# Mutational analysis of a minibinder against a glyoxalase-family protein

The target is a glyoxalase/fosfomycin resistance/dioxygenase domain-containing protein from Staphylococcaceae. Its site comprises a loop bearing Pro37 and Lys38, a helical stretch from Phe39 to Met46, strands carrying Ile32, Met58 and Ser72, and a loop bearing Trp75.

Target sequence: MIKAVQYFNYSNALEALEFYEKNFDAVINTKIMASDPKFAAGLDEMGMSAEDAETFVMNAEFEVLGQRFMASSTWQHKDIDNSGAIITFVFDSNNEEELNAVTNLYNKAVEAGCRVDMKLGPTEWTRYFASFKDPYSINWMISGE

The starting binder has 65 residues in three helices: MLSKEEEKEIEKELKKMVKEALKLLKKGDFDGAIEIFQDMMKLDEMLGDTDSYIVYYDYIHFYQQ

In silico complex, binder last:
């Protein structure tokens, strides 16, 4: 079965992962650091200090609402323009468990200070729609079907 | 099943291979680095490591910038 996995780049992926774990109930499945012994052996070749390696995420895998994502730190702390890219959680609006899960995510996102572009509520095409932007520049949508 | 001594020897070899692959990438020898990463993935599998291959991919992209 073919799957697509979104791979996010962050100027500070470690902080982003902590934010998602706390505020989106993310499950961190793997987190490979530049300071891990195998990869620390290559720091000189990469031009990376041991201090920077302690907070540099080479790759991480996490889940939000059971969906898999990947993350890494940007080389050179580059800002990421995500204005044209959006992650949409599509759910069955007649499924109480799914509705409760996306509602909880939305409420926690609001409480965490995400910028709400559209409050969770009805639109012309669905009973449940929301859009918001997190502090790490990722655009999120929730859409019932 | 690997002994502790065999695992330590593989880990030591992997550290050497990371350095060698990165040196090849730095001088633009991507085919050479990829061959080393492929060999590293075989050693990773022997240690039960199924995640490190993604880092090798990220290394390649870093040097392609």
């Amino acid at each position: 079965m073919i799957k697509a996995v979104q791979y996010f780049n962050y100027s500070n992926a470690l902080e982003a992962l902590e934010f998602y774990e706390k505020n989106f109930d993310a499950v961190i499945n793997t987190k490979i650091m530049a300071s891990d012994p195998k990869f620390a052996a290559g720091l000189d070749e990469m031009g990376m200090s041991a201090e920077d390696a302690e907070t540099f995420v080479m790759n991480a895998e996490f889940e939000v609402l059971g969906q898999r994502f990947m993350a890494s730190s940007t080389w050179q702390h580059k800002d990421i323009d995500n204005s044209g890219a959006i992650i949409t959680f599509v759910f069955d609006s007649n499924n109480e468990e799914e509705l409760n899960a996306v509602t909880n995510l939305y409420n926690k996102a609001v409480e965490a200070g995400c910028r709400v572009d559209m409050k969770l509520g009805p639109t012309e095409w669905t009973r449940y729609f929301a859009s918001f932007k997190d502090p790490y520049s990722i655009n999120w949508m929730i859409s019932g079907e | 099943m690997l002994s502790k001594e065999e695992e330590k020897e593989i880990e030591k070899e992997l550290k050497k291979m990371v350095k060698e692959a990165l040196k090849l990438l730095k001088k633009g020898d991507f085919d050479g680095a990829i061959e080393i990463f492929q060999d590293m993935m075989k050693l990773d599998e022997m240690l039960g490591d199924t995640d490190s291959y993604i880092v090798y991919y990220d290394y390649i992209h870093f040097y392609q910038q």

All structures and binding effects here are computed, not measured, and may be mistaken. Each trial mutates the best binder so far, called the template, and is compared with it. Target residues are identified as such, and all others belong to the binder.

## Ser52Gln

Glutamine in place of Ser52, in the third helix, is predicted to impair binding. Serine hydrogen-bonds to target Lys38, whereas glutamine only grazes it. The binder shifts, and Leu14 also loses that lysine. The longer side chain probably cannot position its polar group where the short hydroxyl sits.

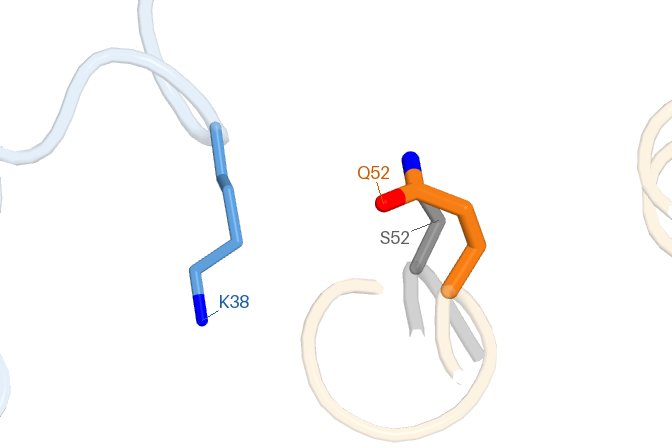
Gln52 (new, orange) and Ser52 (old, gray) beside target Lys38 (blue), with the old binder laid onto the new pose. Dashes in these pictures mark polar contacts in a single prediction; the text counts only contacts that most of the models share.

## Lys19Arg, Ser52Met and Ile54Met

With arginine in place of Lys19 and methionines in place of Ser52 and Ile54, the binder underperforms in silico. It has no dependable placement, so new contacts cannot be read. Methionine cannot reproduce the serine's hydrogen bond to target Lys38, although any of the mutations could contribute.

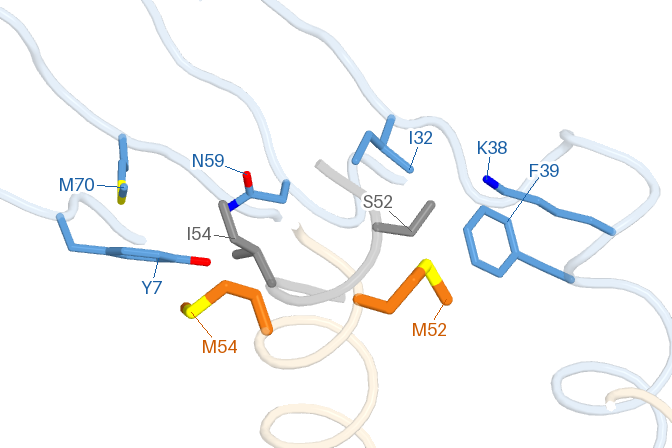
The Ser52Met and Ile54Met mutations with target Ile32, Lys38, Asn59 and Met70.

## Tyr59Phe

Phenylalanine in place of Tyr59 is predicted to improve binding and enters the template. This third-helix ring still lies against target Phe39, Met46 and Met58, and now also reaches target Trp75. Such hydrophobic surroundings plausibly favor a ring without a hydroxyl, which is costly to bury unpaired.

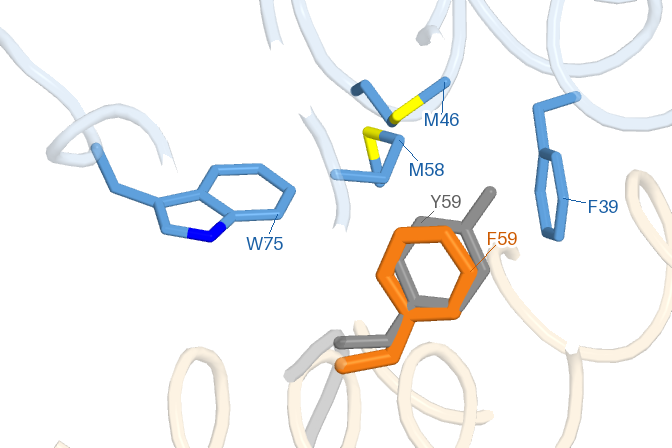
The Tyr59Phe mutation with target Phe39, Met46, Met58 and Trp75.

## His61Glu

Glutamate in place of His61, late in the third helix, leaves the binder much less likely to bind, by the model. Neither side chain contacts the target consistently. Lys19 loses its salt bridge to target Glu45 as first-helix contacts rearrange, but nothing local explains so large an effect.

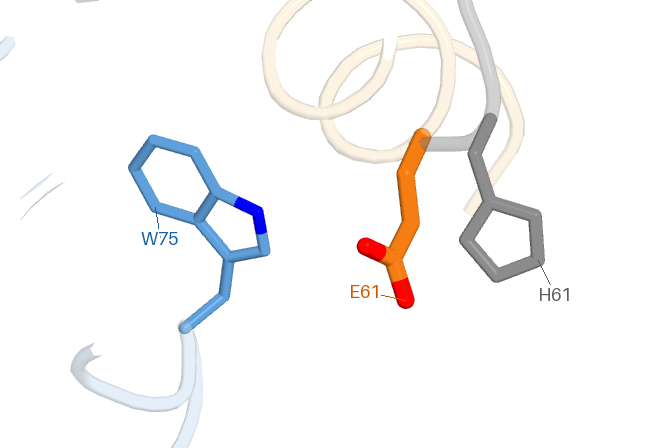
The His61Glu mutation with target Trp75.

## Lys15Ala, Val55Phe and Asp58Lys

A variant with alanine in place of Lys15, phenylalanine in place of Val55 and lysine in place of Asp58 is predicted to bind far more weakly. Ala15 exchanges target Pro37 and Ala41 for target Lys38, while Lys58 leaves target Tyr7 for the region around target Trp75. Phe55 keeps valine's hydrophobic partners and adds target Asn59, but Tyr56 loses target Phe39. The bulkier ring may crowd this patch, though its effect is not isolated.

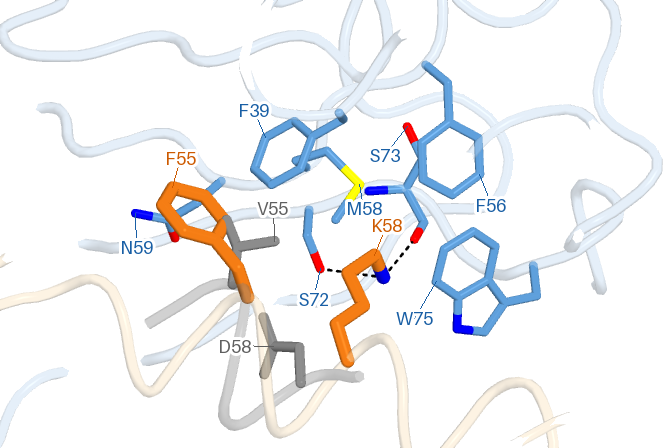
The Val55Phe and Asp58Lys mutations with target Phe39, Met58, Ser72 and Trp75.

## Lys23Arg, Val55Phe and Asp58Lys

Arginine in place of Lys23, again with phenylalanine in place of Val55 and lysine in place of Asp58, is predicted to impair binding severely. No reliable complex emerges. Lysine to arginine beside target Glu45 conserves charge, so suspicion falls more on the pair shared with the preceding trial.

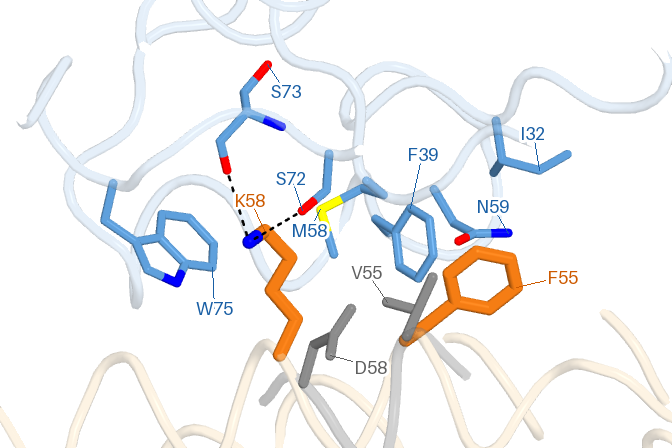
The Val55Phe and Asp58Lys mutations with target Ile32, Phe39, Ser72 and Trp75.

## Asp58Lys

On its own, lysine in place of Asp58 underperforms in silico. Aspartate's hydrogen bond to target Tyr7 disappears. The long lysine instead rests against target Phe56, Met58, Ser72 and Trp75, hydrogen-bonding to target Ser72, the backbone of target Ser73 and, through a backbone bond, target Trp75. Several first-helix contacts are exchanged, and the richer local network brings no net gain in this template.

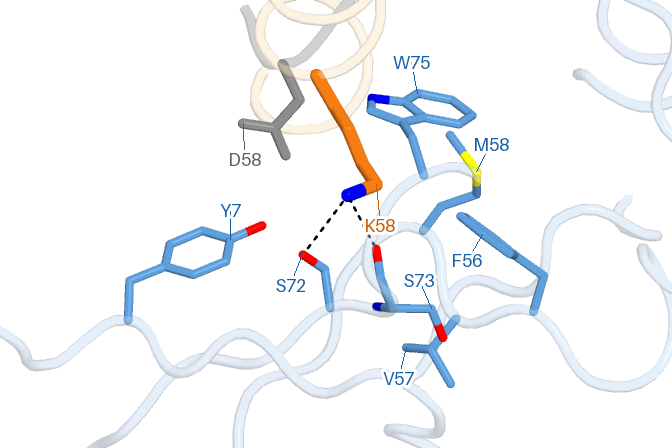
The Asp58Lys mutation with target Tyr7, Phe56, Ser72, Ser73 and Trp75.

## Lys19Glu, Asp44Ser and Phe62Trp

Glutamate in place of Lys19, serine in place of Asp44 and tryptophan in place of Phe62 make binding far less likely, by the model. The binder's placement is uncertain. The first two mutations remove the charges that pair with target Glu45 and Lys38, respectively, and the third adds bulk beside target Trp75. Each could be harmful.

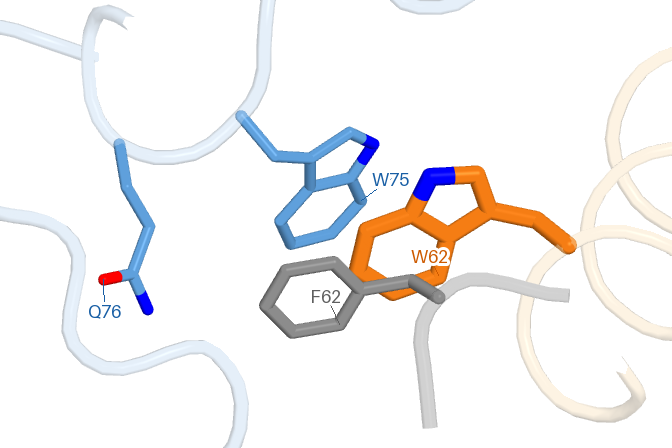
The Phe62Trp mutation with target Trp75 and Gln76, the variant laid onto the earlier pose.

## Leu14Val, Asp44Tyr and Asp49Glu

Combining valine in place of Leu14, tyrosine in place of Asp44 and glutamate in place of Asp49 is predicted to weaken binding greatly. No trustworthy arrangement is found. All three original residues engage target Lys38, the leucine by packing and the aspartates by salt bridges, so disruption around that lysine is a reasonable inference.

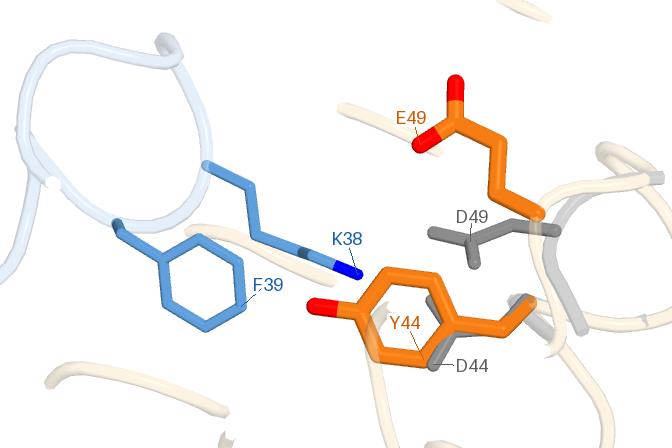
The Asp44Tyr and Asp49Glu mutations with target Lys38 and Phe39, the variant laid onto the earlier pose.

## Glu45Ala, Asp51Phe and Val55Tyr

The binder with alanine in place of its own Glu45, phenylalanine in place of Asp51 and tyrosine in place of Val55 underperforms badly in silico. Its position is unresolved. The second-helix glutamate has no regular target partner, but Asp51 meets target Thr30, and Val55 sits against target Ile32, Phe39 and Met58. Two added rings may overfill this face.

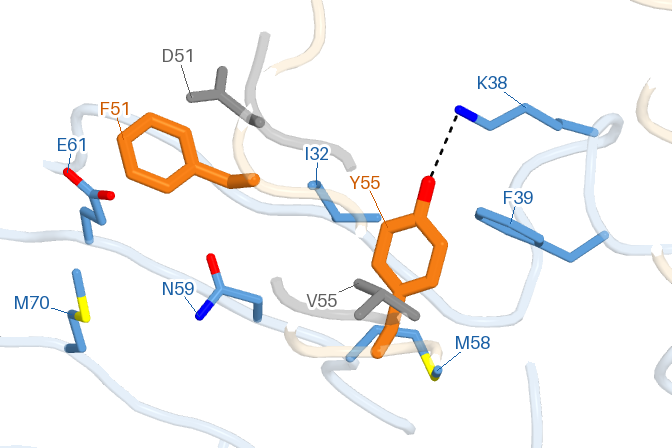
The Asp51Phe and Val55Tyr mutations with target Ile32, Phe39, Asn59 and Met70.

## Leu22Val

Valine in place of Leu22, in the first helix, is predicted to bind more weakly. Both side chains touch target Gly42 and Glu45. Lys26 gains a hydrogen bond to that glutamate's backbone, while Lys19 stops packing against the residue. These exchanges offer no clear explanation for the decline.

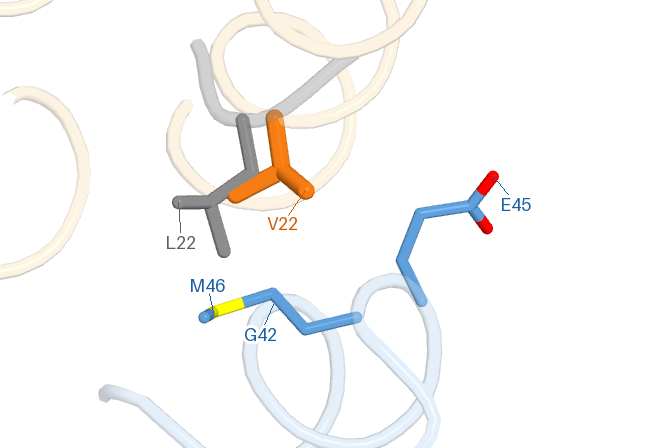
The Leu22Val mutation with target Gly42, Glu45 and Met46.

## Lys23Ile, Ile54Leu and Asp58Tyr

Isoleucine in place of Lys23, leucine in place of Ile54 and tyrosine in place of Asp58 are together predicted to impair binding markedly. Ile23 still touches target Glu45, but Leu54 loses target Asn59. Tyr58 trades the bond to target Tyr7 for packing against target Ile32, Phe39 and Asn59. It may compete with its neighbors, since Tyr56 loses target Phe39 and Phe59 loses target Trp75.

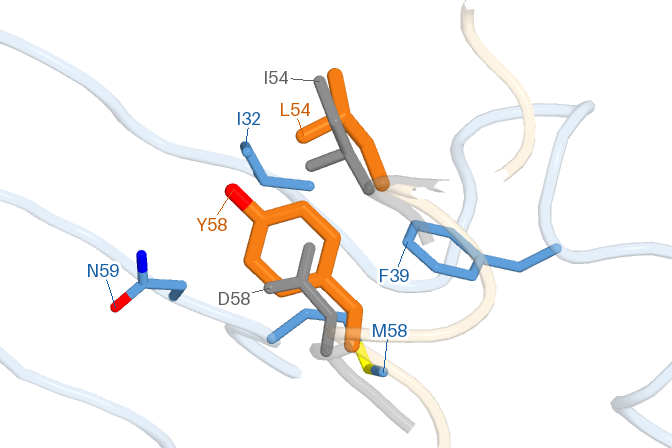
The Ile54Leu and Asp58Tyr mutations with target Ile32, Phe39 and Asn59, the old binder laid onto the new pose.

## Lys15Val, Val18Glu and Ser52Met

With valine in place of Lys15, glutamate in place of Val18 and methionine in place of Ser52, the design is far less likely to bind, by the model. No credible docking results. The mutations shorten the side chain against target Pro37 and Ala41, charge a hydrophobic contact with target Lys38, and remove a hydrogen bond to that lysine. Their effects cannot be separated.

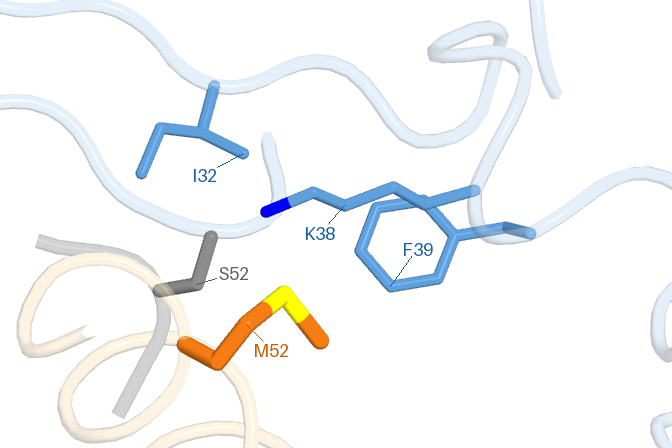
The Ser52Met mutation with target Ile32, Lys38 and Phe39.

## Leu22Val, Asp58Lys and Phe62Ala

Valine in place of Leu22, lysine in place of Asp58 and alanine in place of Phe62 outperform the template in silico, and all are carried forward. Val22 adds target Met46, Lys58 makes the same network as before, and Ala62 retains contact with target Trp75.

The first two mutations each underperform alone, so their value depends on context. Removing the ring at position 62 may let Lys58 settle more comfortably beside target Trp75, but the alanine is never tested separately.

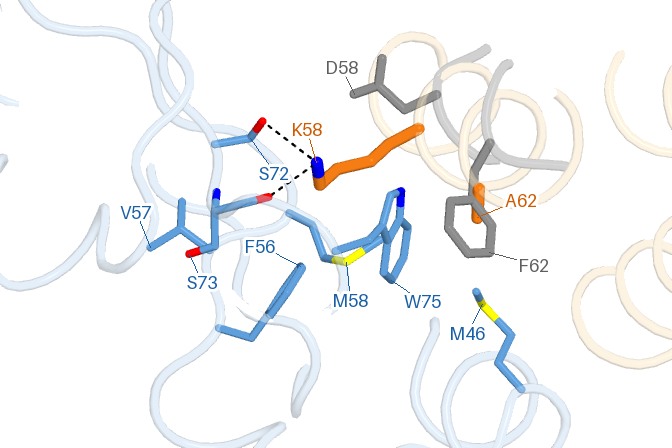
The Asp58Lys and Phe62Ala mutations with target Phe56, Ser72, Ser73 and Trp75.

## Val55Glu, Phe59Leu and Ala62Gln

Glutamate in place of Val55, leucine in place of Phe59 and glutamine in place of Ala62 give a binder predicted to bind much more weakly. It cannot be placed reliably. Likely contributors are a charge in the hydrophobic patch, loss of the ring against target Phe39, Leu43, Met46 and Met58, and renewed bulk beside target Trp75.

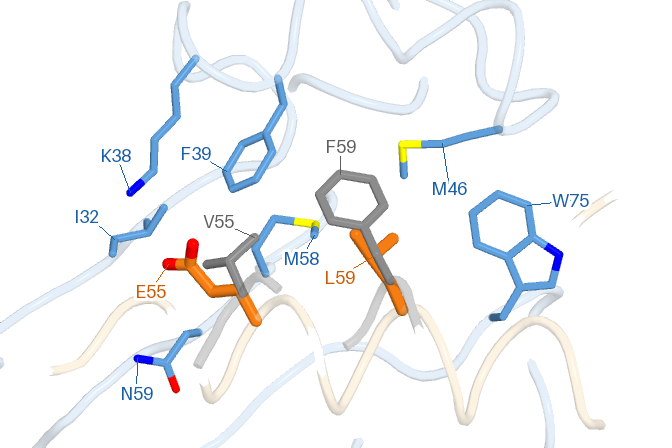
The Val55Glu and Phe59Leu mutations with target Ile32, Phe39, Met46 and Met58.

## Lys15Arg, Lys23Arg and His61Glu

Arginines in place of Lys15 and Lys23, with glutamate in place of His61, are predicted to improve binding and join the template. Arg15 preserves contact with target Pro37 and Lys38, and Arg23 with target Glu45. Where histidine now only brushes target Trp75, Glu61 packs against it and forms a hydrogen bond.

This glutamate fares poorly in the earlier template, where it lacks a steady partner. The intervening mutations may bring one within reach, although the arginines could also account for the gain.

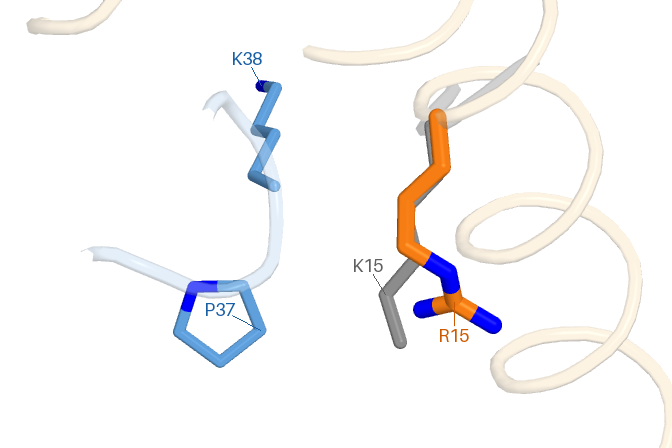
The Lys15Arg mutation with target Pro37 and Lys38.

## Lys19Leu, Asp44Arg and Val55Ser

A design with leucine in place of Lys19, arginine in place of Asp44 and serine in place of Val55 strongly underperforms in silico. Its binding geometry is undetermined. Leucine removes a positive charge near target Glu45, arginine may repel target Lys38, and serine offers little to the hydrophobic patch.

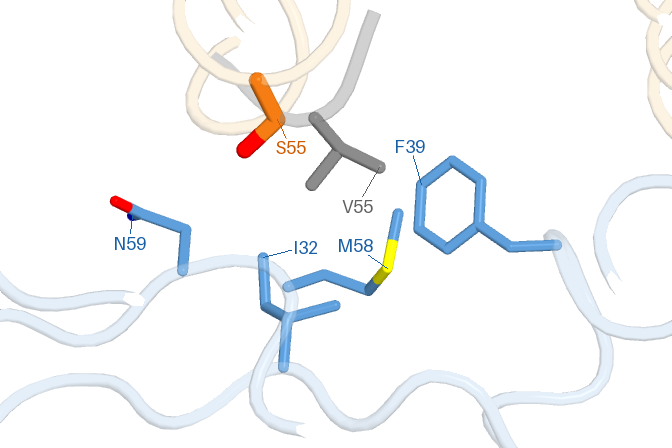
The Val55Ser mutation with target Ile32, Phe39, Met58 and Asn59, the variant laid onto the earlier pose.

## The final design and what the target favors

The best design carries Arg15, Val22, Arg23, Lys58, Phe59, Glu61 and Ala62. It is predicted to bind far more tightly than the starting binder, with a confidently modelled interface.

Final sequence: MLSKEEEKEIEKELRKMVKEAVRLLKKGDFDGAIEIFQDMMKLDEMLGDTDSYIVYYKFIEAYQQ

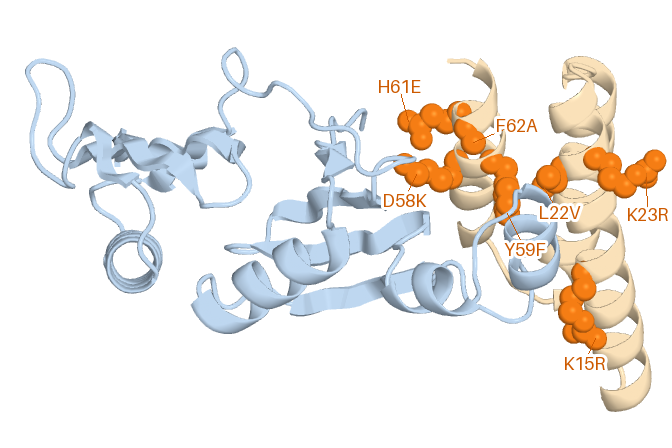
The final complex, with the target pale blue, the binder pale orange and side chains that differ from the start as orange spheres.

The predictions favor a hydrophobic center over target Ile32, Phe39, Met46 and Met58, supplied by a compact valine at position 55 and phenylalanine rather than tyrosine at 59. Around target Lys38, they favor the carboxylates of Asp44 and Asp49 and the short hydroxyl of Ser52, supported by Tyr56 and Leu14. Along the target's helix, Val18 and Val22 provide packing, while basic residues at 19, 23 and 26 flank target Glu45. Near target Ser72 and Trp75, the preferred combination is Lys58, Glu61 and a small Ala62.

The predictions discourage longer side chains at 52, aromatic or polar residues at 55, and loss of the acid at 44, although most of this evidence comes from combined mutations. They also caution against adopting Val22, Lys58 or Glu61 singly, since each is favored only in combination with other mutations.